The target was an endonuclease from an unclassified Alphabaculovirus: MFDNRLYSIYIIQTDKNQYYTGITSNVKKRFQQHVNGNGAKFLKCKNKIELVFQTPYTMCLSCSLKVEKKIKKRTKAFKIKLIKGCVDITKLVPPICRKRLCK

The starting design was a 77-residue minibinder: PEEVVDILIEGIEDISSYDDADSRSESGNEILVIVKDLKLPGNKRVLAALRRLAEKMRKEEFAQYLLEEVEEMEKQN

The site centred on the target's strand from Tyr19 to Thr24, with Tyr10, Arg30 and the stretch from Gly39 to Phe42 nearby. A target helix supplied nonpolar Leu61 and the charged Glu68, Lys69, Lys72 and Lys73. The binder made most of its contacts through helix 2, with support from helix 1 and one residue of helix 4.

All structures and binding changes described here were computed by a predictive model, not measured. Each candidate was made from the current lead, initially the starting design, and its mutations were carried forward only if predicted binding improved.

## Candidate 1

Versus the current lead, the combination of E3Q, V4I and E26D was predicted to bind worse. The binder's Glu26, on helix 2, had hydrogen-bonded to the target's Thr21 backbone and formed a salt bridge with Lys72. Shorter Asp26 stayed against Tyr20 but lost both links. On helix 1, Ile4 lost the target's Phe2, while position 3 made no lasting contact either way. Reduced reach at 26 was a plausible cause, though not an isolated one.

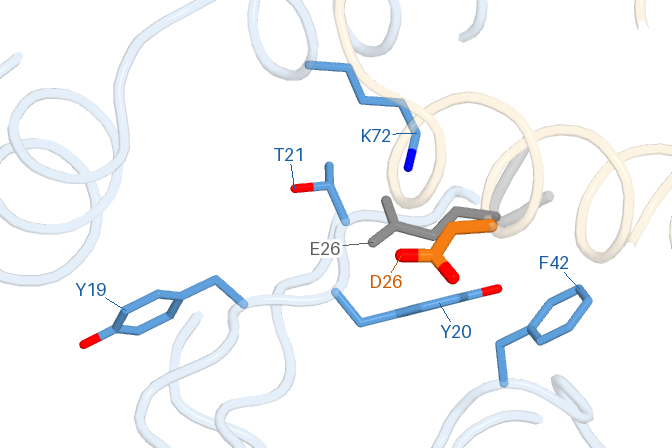
E26D near the target's Tyr20, Thr21 and Lys72, with the old side chain gray, the new one orange and target residues blue. Only one of the repeated predictions is pictured each time, with dashes for its possible hydrogen bonds; the description keeps to bonds found in a majority of the models.

## Candidate 2

For the V4L variant, expected binding was on par with the current lead's. Leucine kept the contact with the target's Asp3 but lost Phe2, and the binder's Asp22 left the target's Phe42. Extra nonpolar bulk at this end of helix 1 apparently offered little.

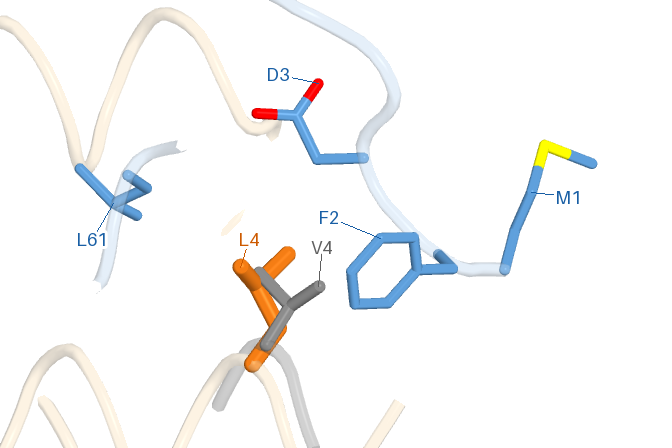
V4L beside the target's Phe2, Asp3 and Leu61.

## Candidate 3

With E61W present, the binder's modelled hold on the target stayed about the same. Glu61, on helix 4, had no stable partner, whereas tryptophan lay against the target's Lys41. An aromatic ring can cover a lysine's hydrocarbon stem, but this added contact brought no net benefit.

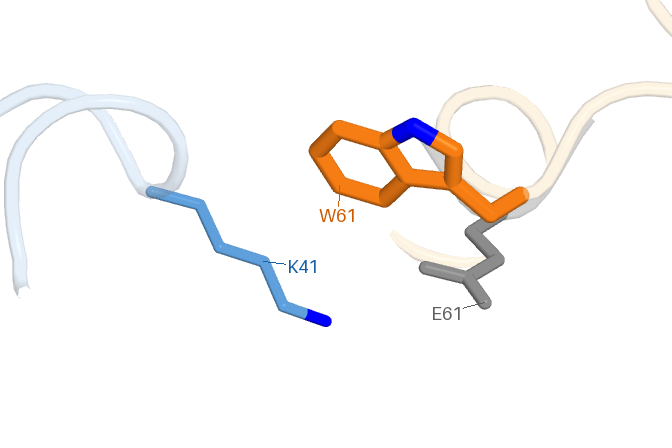
E61W beside the target's Lys41.

## Candidate 4

With E30D installed, the design was predicted to be an inferior binder. Its Glu30, on helix 2, had hydrogen-bonded to the target's Tyr10 and Tyr20, rested against Tyr20 and Gly22, and paired with Arg30. Aspartate kept Tyr10 and Arg30 and found the Ile23 backbone, but lost Tyr20 and Gly22 and sat near the target's negative Glu68. Charge alone was evidently not enough, and length probably determined where that charge landed.

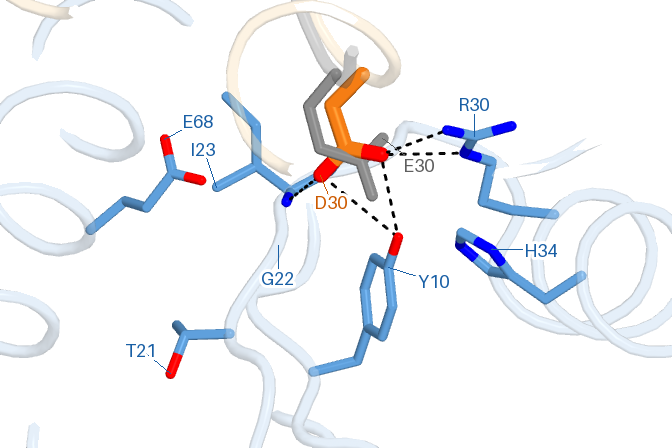
E30D among the target's Tyr10, Gly22, Ile23, Arg30 and Glu68.

## Candidate 5

The binder with D37E was a weaker predicted hit than the current lead. Position 37, on helix 2, kept its backbone hydrogen bond to the target's Arg5, so the longer side chain added no partner. The binder's Leu38 lost Arg5 while its Ile34 gained the target's Tyr7, a small exchange that did not clearly explain the decline.

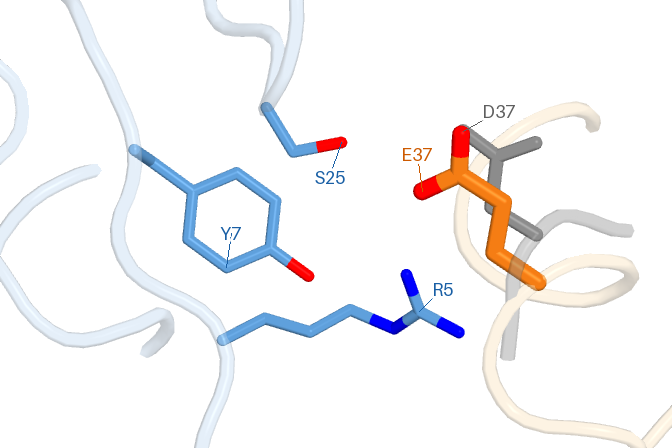
D37E near the target's Arg5, Tyr7 and Ser25.

## Candidate 6

Against the current lead, E26P was predicted to bind far worse. Proline kept none of glutamate's contacts with the target's Tyr20, Thr21 and Lys72, and the binder shifted its position on the target. Proline lacks the backbone NH that a helix uses for hydrogen bonding, so it may have disturbed helix 2 as well as removing contacts.

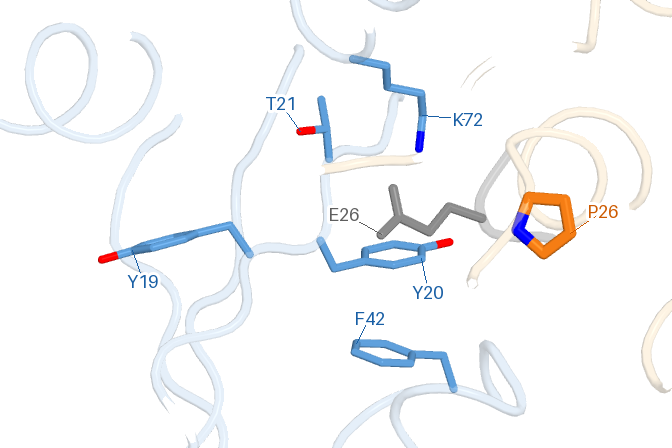
E26P near the target's Tyr20, Thr21 and Lys72.

## Candidate 7

For the variant with S16A and E26Q, expected binding matched the current lead's. Position 16, on helix 1, had no persistent target contact before or after. Gln26 gave up the salt bridge to the target's Lys72, but stayed on Tyr20 and hydrogen-bonded to the backbones of Tyr19 and Thr21. An amide can both donate and accept hydrogen bonds, which may have compensated for the lost charge.

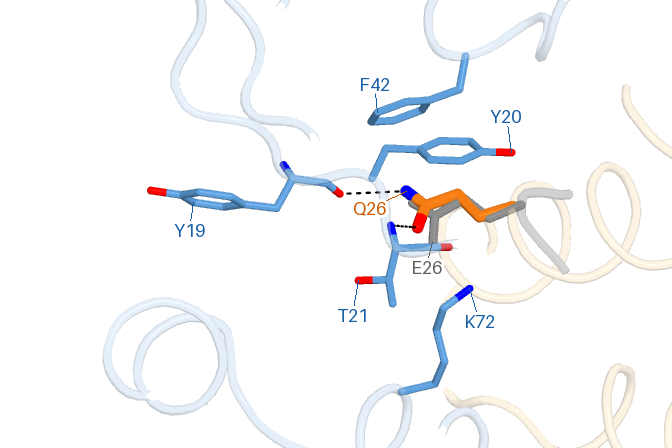
E26Q beside the target's Tyr19, Tyr20, Thr21 and Lys72.

## Candidate 8

With P1S present, the binder's predicted grip tightened. Its N-terminal proline had only grazed the target's Met1 and Phe2. Serine nestled against Met1 and hydrogen-bonded to its backbone, and farther away the binder's Tyr18 gained the target's Lys73. A small, flexible, polar residue may have let the two chain ends settle together. This candidate became the current lead.

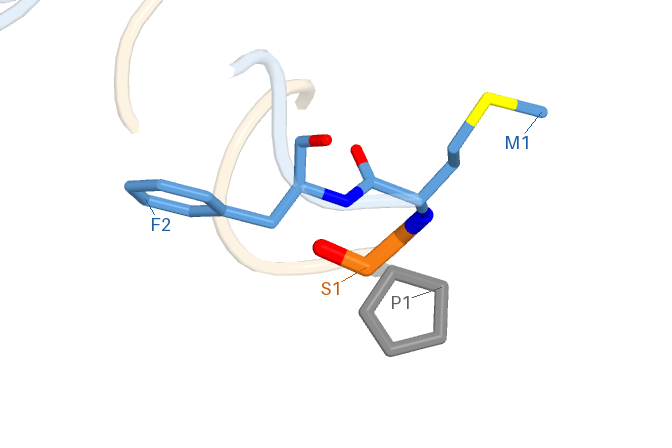
P1S beside the target's Met1 and Phe2.

## Candidate 9

With G11T, Y18R and E26Q installed, the design was predicted to be a far inferior binder. Its loop residue Tyr18 had lain against the target's Lys69, Lys72 and Lys73. Arginine lost that packing and put a positive charge near Lys72. Thr11, like glycine, only brushed the target's Leu65, and Gln26 touched Tyr20 and Phe42 without its backbone hydrogen bonds. Since E26Q had been tolerated earlier, charge repulsion at 18 was a likely contributor, though untested alone.

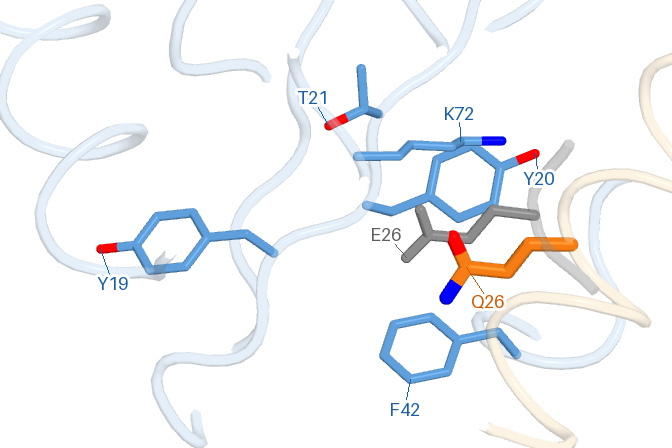
E26Q near the target's Tyr20, Phe42 and Lys72.

## Candidate 10

The binder with S1Y, E26S and S27T was a much weaker predicted hit than the current lead. Tyr1 stayed against the target's Met1. Ser26 still reached Tyr20 and Lys72, but lost the Thr21 backbone bond and the salt bridge. Next along helix 2, Ser27 had bonded to both Glu68 and Lys72 of the target, whereas Thr27 kept only Lys72. The thinner polar network may have been responsible.

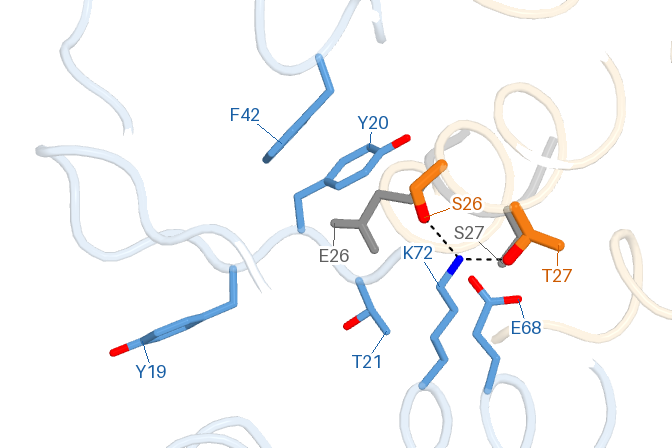
E26S and S27T near the target's Tyr20, Thr21, Glu68 and Lys72.

## Candidate 11

Versus the current lead, V4T with S23D was predicted to bind better. The binder's Ser23, on helix 2, had scarcely reached the target's Lys72 and Lys79. Aspartate formed a salt bridge with Lys79, lay against Lys72 and bonded to it through its own backbone. Thr4 made only glancing contact with the target's Phe2, Asp3 and Leu61. An acid facing two lysines offered the readier explanation, although neither mutation was tested alone. Both entered the current lead.

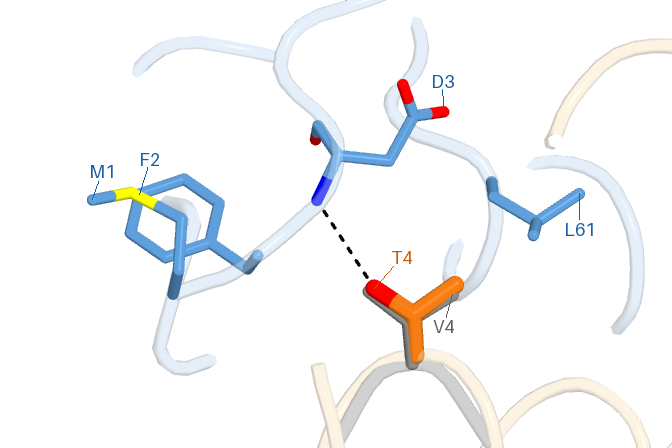
V4T near the target's Phe2, Asp3 and Leu61.

## Candidate 12

For the E26I variant, expected binding was level with the current lead's. Isoleucine kept only the packing against the target's Tyr20. Its neighbours rearranged: the binder's Asp22 gained a hydrogen bond to Tyr20, and Asp23 switched its salt bridge from the target's Lys79 to Lys72. Position 26 therefore seemed not to need a charge, at least with other acids close by.

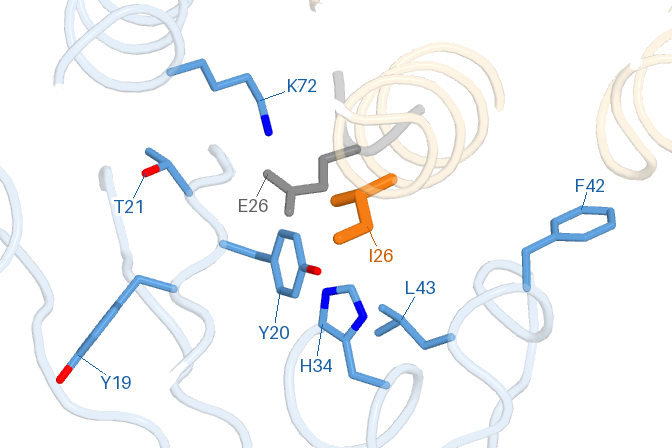
E26I beside the target's Tyr20, Phe42 and Lys72.

## Candidate 13

With S1L, E26Q and E30S present, the binder's modelled hold loosened. Leu1 met the target's Met1 instead of Phe2, and Gln26 again bonded to the Tyr19 and Thr21 backbones. Ser30 made just one hydrogen bond, to the target's Ile23 backbone, abandoning Tyr10, Tyr20, Gly22 and Arg30. Given the result for E30D, losing this glutamate probably contributed.

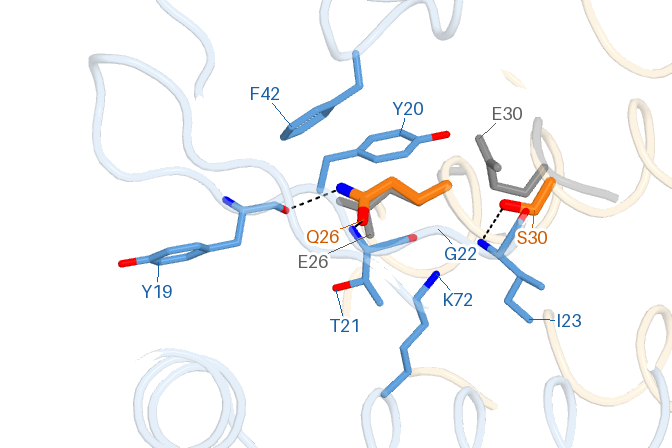
E26Q and E30S along the target's Tyr19 to Ile23.

## Candidate 14

With I7L, I34L and Y65M installed, the design was predicted to be a poorer binder. Leu7, on helix 1, kept the target's Ser62 but lost Leu61, as did the binder's unchanged Leu8. Leu34, on helix 2, kept Leu61 but lost Ile23. Met65, on helix 4, added the target's Phe42 to tyrosine's Lys41 contact. Leucine and isoleucine differ in branching, and the isoleucines may have fitted this nonpolar patch more closely.

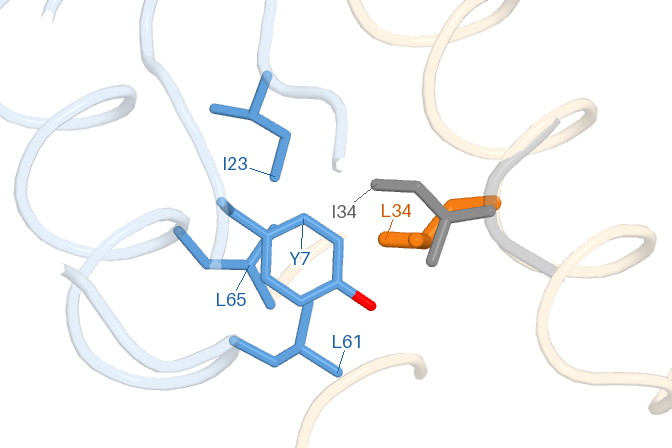
I34L near the target's Tyr7, Ile23, Leu61 and Leu65.

## Candidate 15

The binder with E26Q, N29D and V33L, all on helix 2, was a stronger predicted hit than the current lead. Gln26 bonded to the target's Tyr19 and Thr21 backbones and touched Tyr20 and Phe42. Asp29 exchanged asparagine's bonds to the target's Tyr20 and Gly39 for bonds to the Lys41 and Phe42 backbones, whose NH groups would suit a carboxylate. Leu33 rested on the target's Arg30 and Gly39, where valine had hardly reached Arg30.

The binder's Glu30 also gained packing against the target's Tyr10 and Ile23, and its Asp37 paired with Arg30. The helix appeared to sit more snugly, but no single mutation could take the credit. All three entered the current lead.

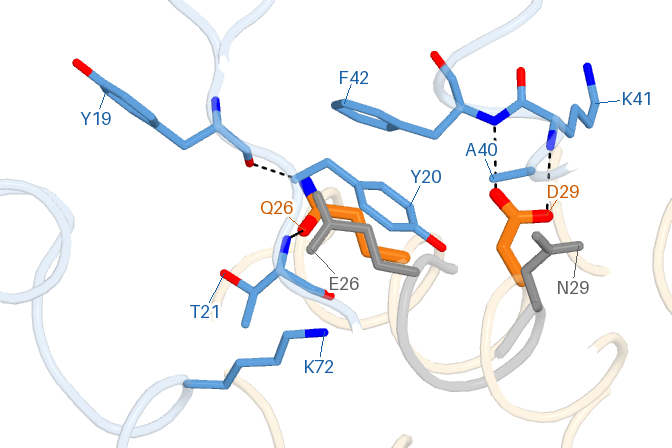
E26Q and N29D beside the target's Tyr19 to Thr21 and Ala40 to Phe42.

## Candidate 16

Compared with the current lead, S17D with E30Q was predicted to bind worse. Ser17, on helix 1, had hydrogen-bonded to the target's Lys73, but aspartate found no lasting partner despite its complementary charge. Gln30 stayed on the target's Gly22 and Ile23 and bonded to Glu68, yet lost both tyrosines and the Arg30 salt bridge. Length without charge seemed insufficient at 30, although S17D may have shared the cost.

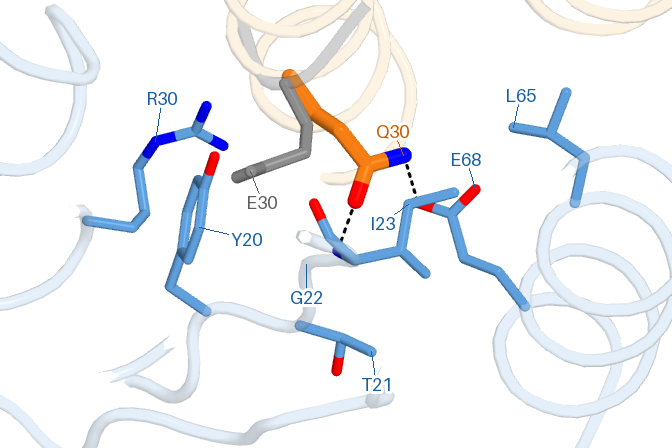
E30Q near the target's Tyr20, Gly22, Ile23, Arg30 and Glu68.

## Candidate 17

For the S27K variant, expected binding was weaker than the current lead's. Lysine replaced serine's hydrogen bonds to the target's Glu68 and Lys72 with a salt bridge to Glu68 and packing against Lys72. Nearby, the binder's Asp23 lost the target's Lys79, and its Gln26 lost the Tyr19 backbone. The long, positive side chain probably unsettled more than its new salt bridge repaid.

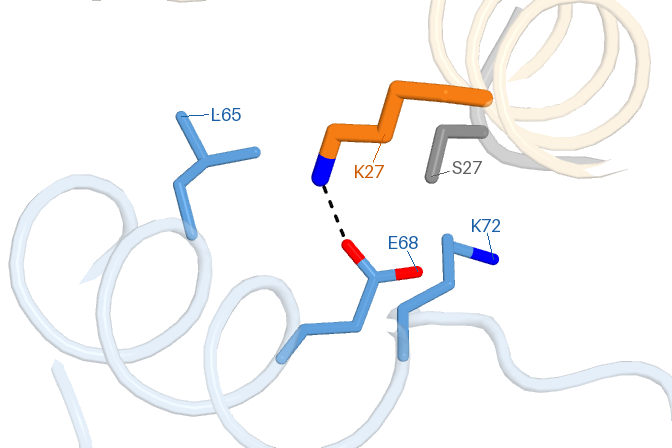
S27K near the target's Leu65, Glu68 and Lys72.

## Candidate 18

With Q26E and E30S present, the binder's predicted hold loosened greatly. Glu26 regained its salt bridge to the target's Lys72 but lost Tyr19 and Phe42. Ser30 replaced glutamate's entire network with one hydrogen bond to the target's Glu68. Earlier leads had accommodated Glu26, so stripping position 30 was the likelier main cause.

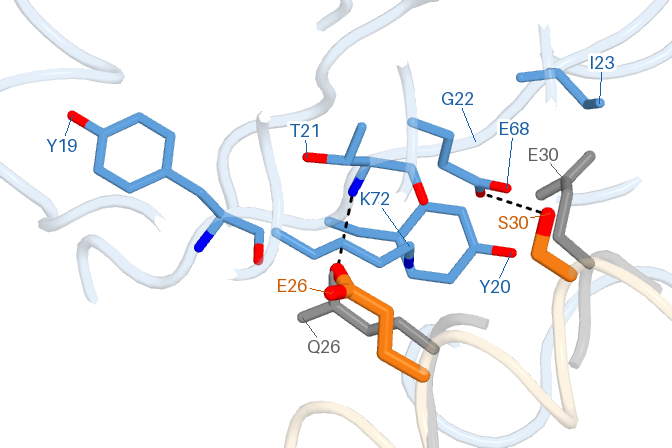
Q26E and E30S near the target's Tyr19 to Ile23, Glu68 and Lys72.

## The final design

Candidate 15 was the best overall. It carried P1S, V4T, S23D, E26Q, N29D and V33L, and was predicted to bind far better than the starting design, with a confidently modelled interface.

Its sequence was: SEETVDILIEGIEDISSYDDADDRSQSGDEILLIVKDLKLPGNKRVLAALRRLAEKMRKEEFAQYLLEEVEEMEKQN

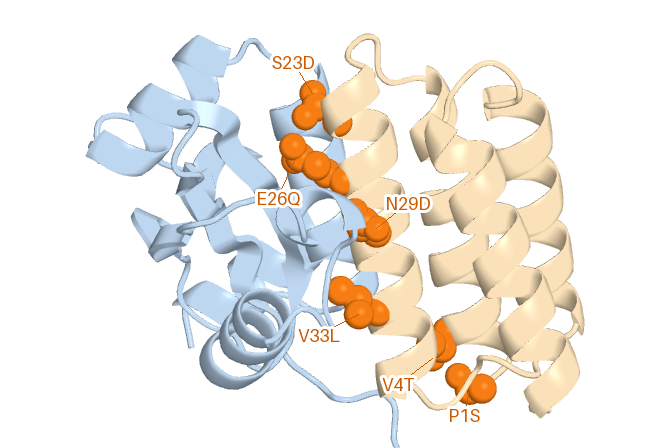
The final complex, with the target pale blue, the binder pale orange and side chains that differ from the start shown as orange spheres.

## What the target wanted

The predictions favored an interface carried by helix 2, with glutamate at binder position 30 reaching the target's Tyr10, Tyr20 and Arg30. Every candidate that replaced it declined. Position 26 was more permissive, accepting glutamate, glutamine or isoleucine against the target's Tyr20. Small, polar Ser27 suited the target's Glu68 and Lys72, and Asp37 fared better than a longer acid.

Serine helped at the binder's N-terminus. As parts of combinations, the predictions also favored Asp23 facing the target's lysines, Asp29 against its Lys41 and Phe42 backbones, and Leu33 over its Arg30 and Gly39. With less direct evidence, they supported keeping the binder's aromatic Tyr18 on the lysine cluster and its Ile7 and Ile34 on the patch around the target's Leu61.

They argued against proline at binder position 26, shorter or neutral side chains at 30, and positive residues near the target's Lys72. Extra bulk at binder positions 4 and 61 brought no predicted gain.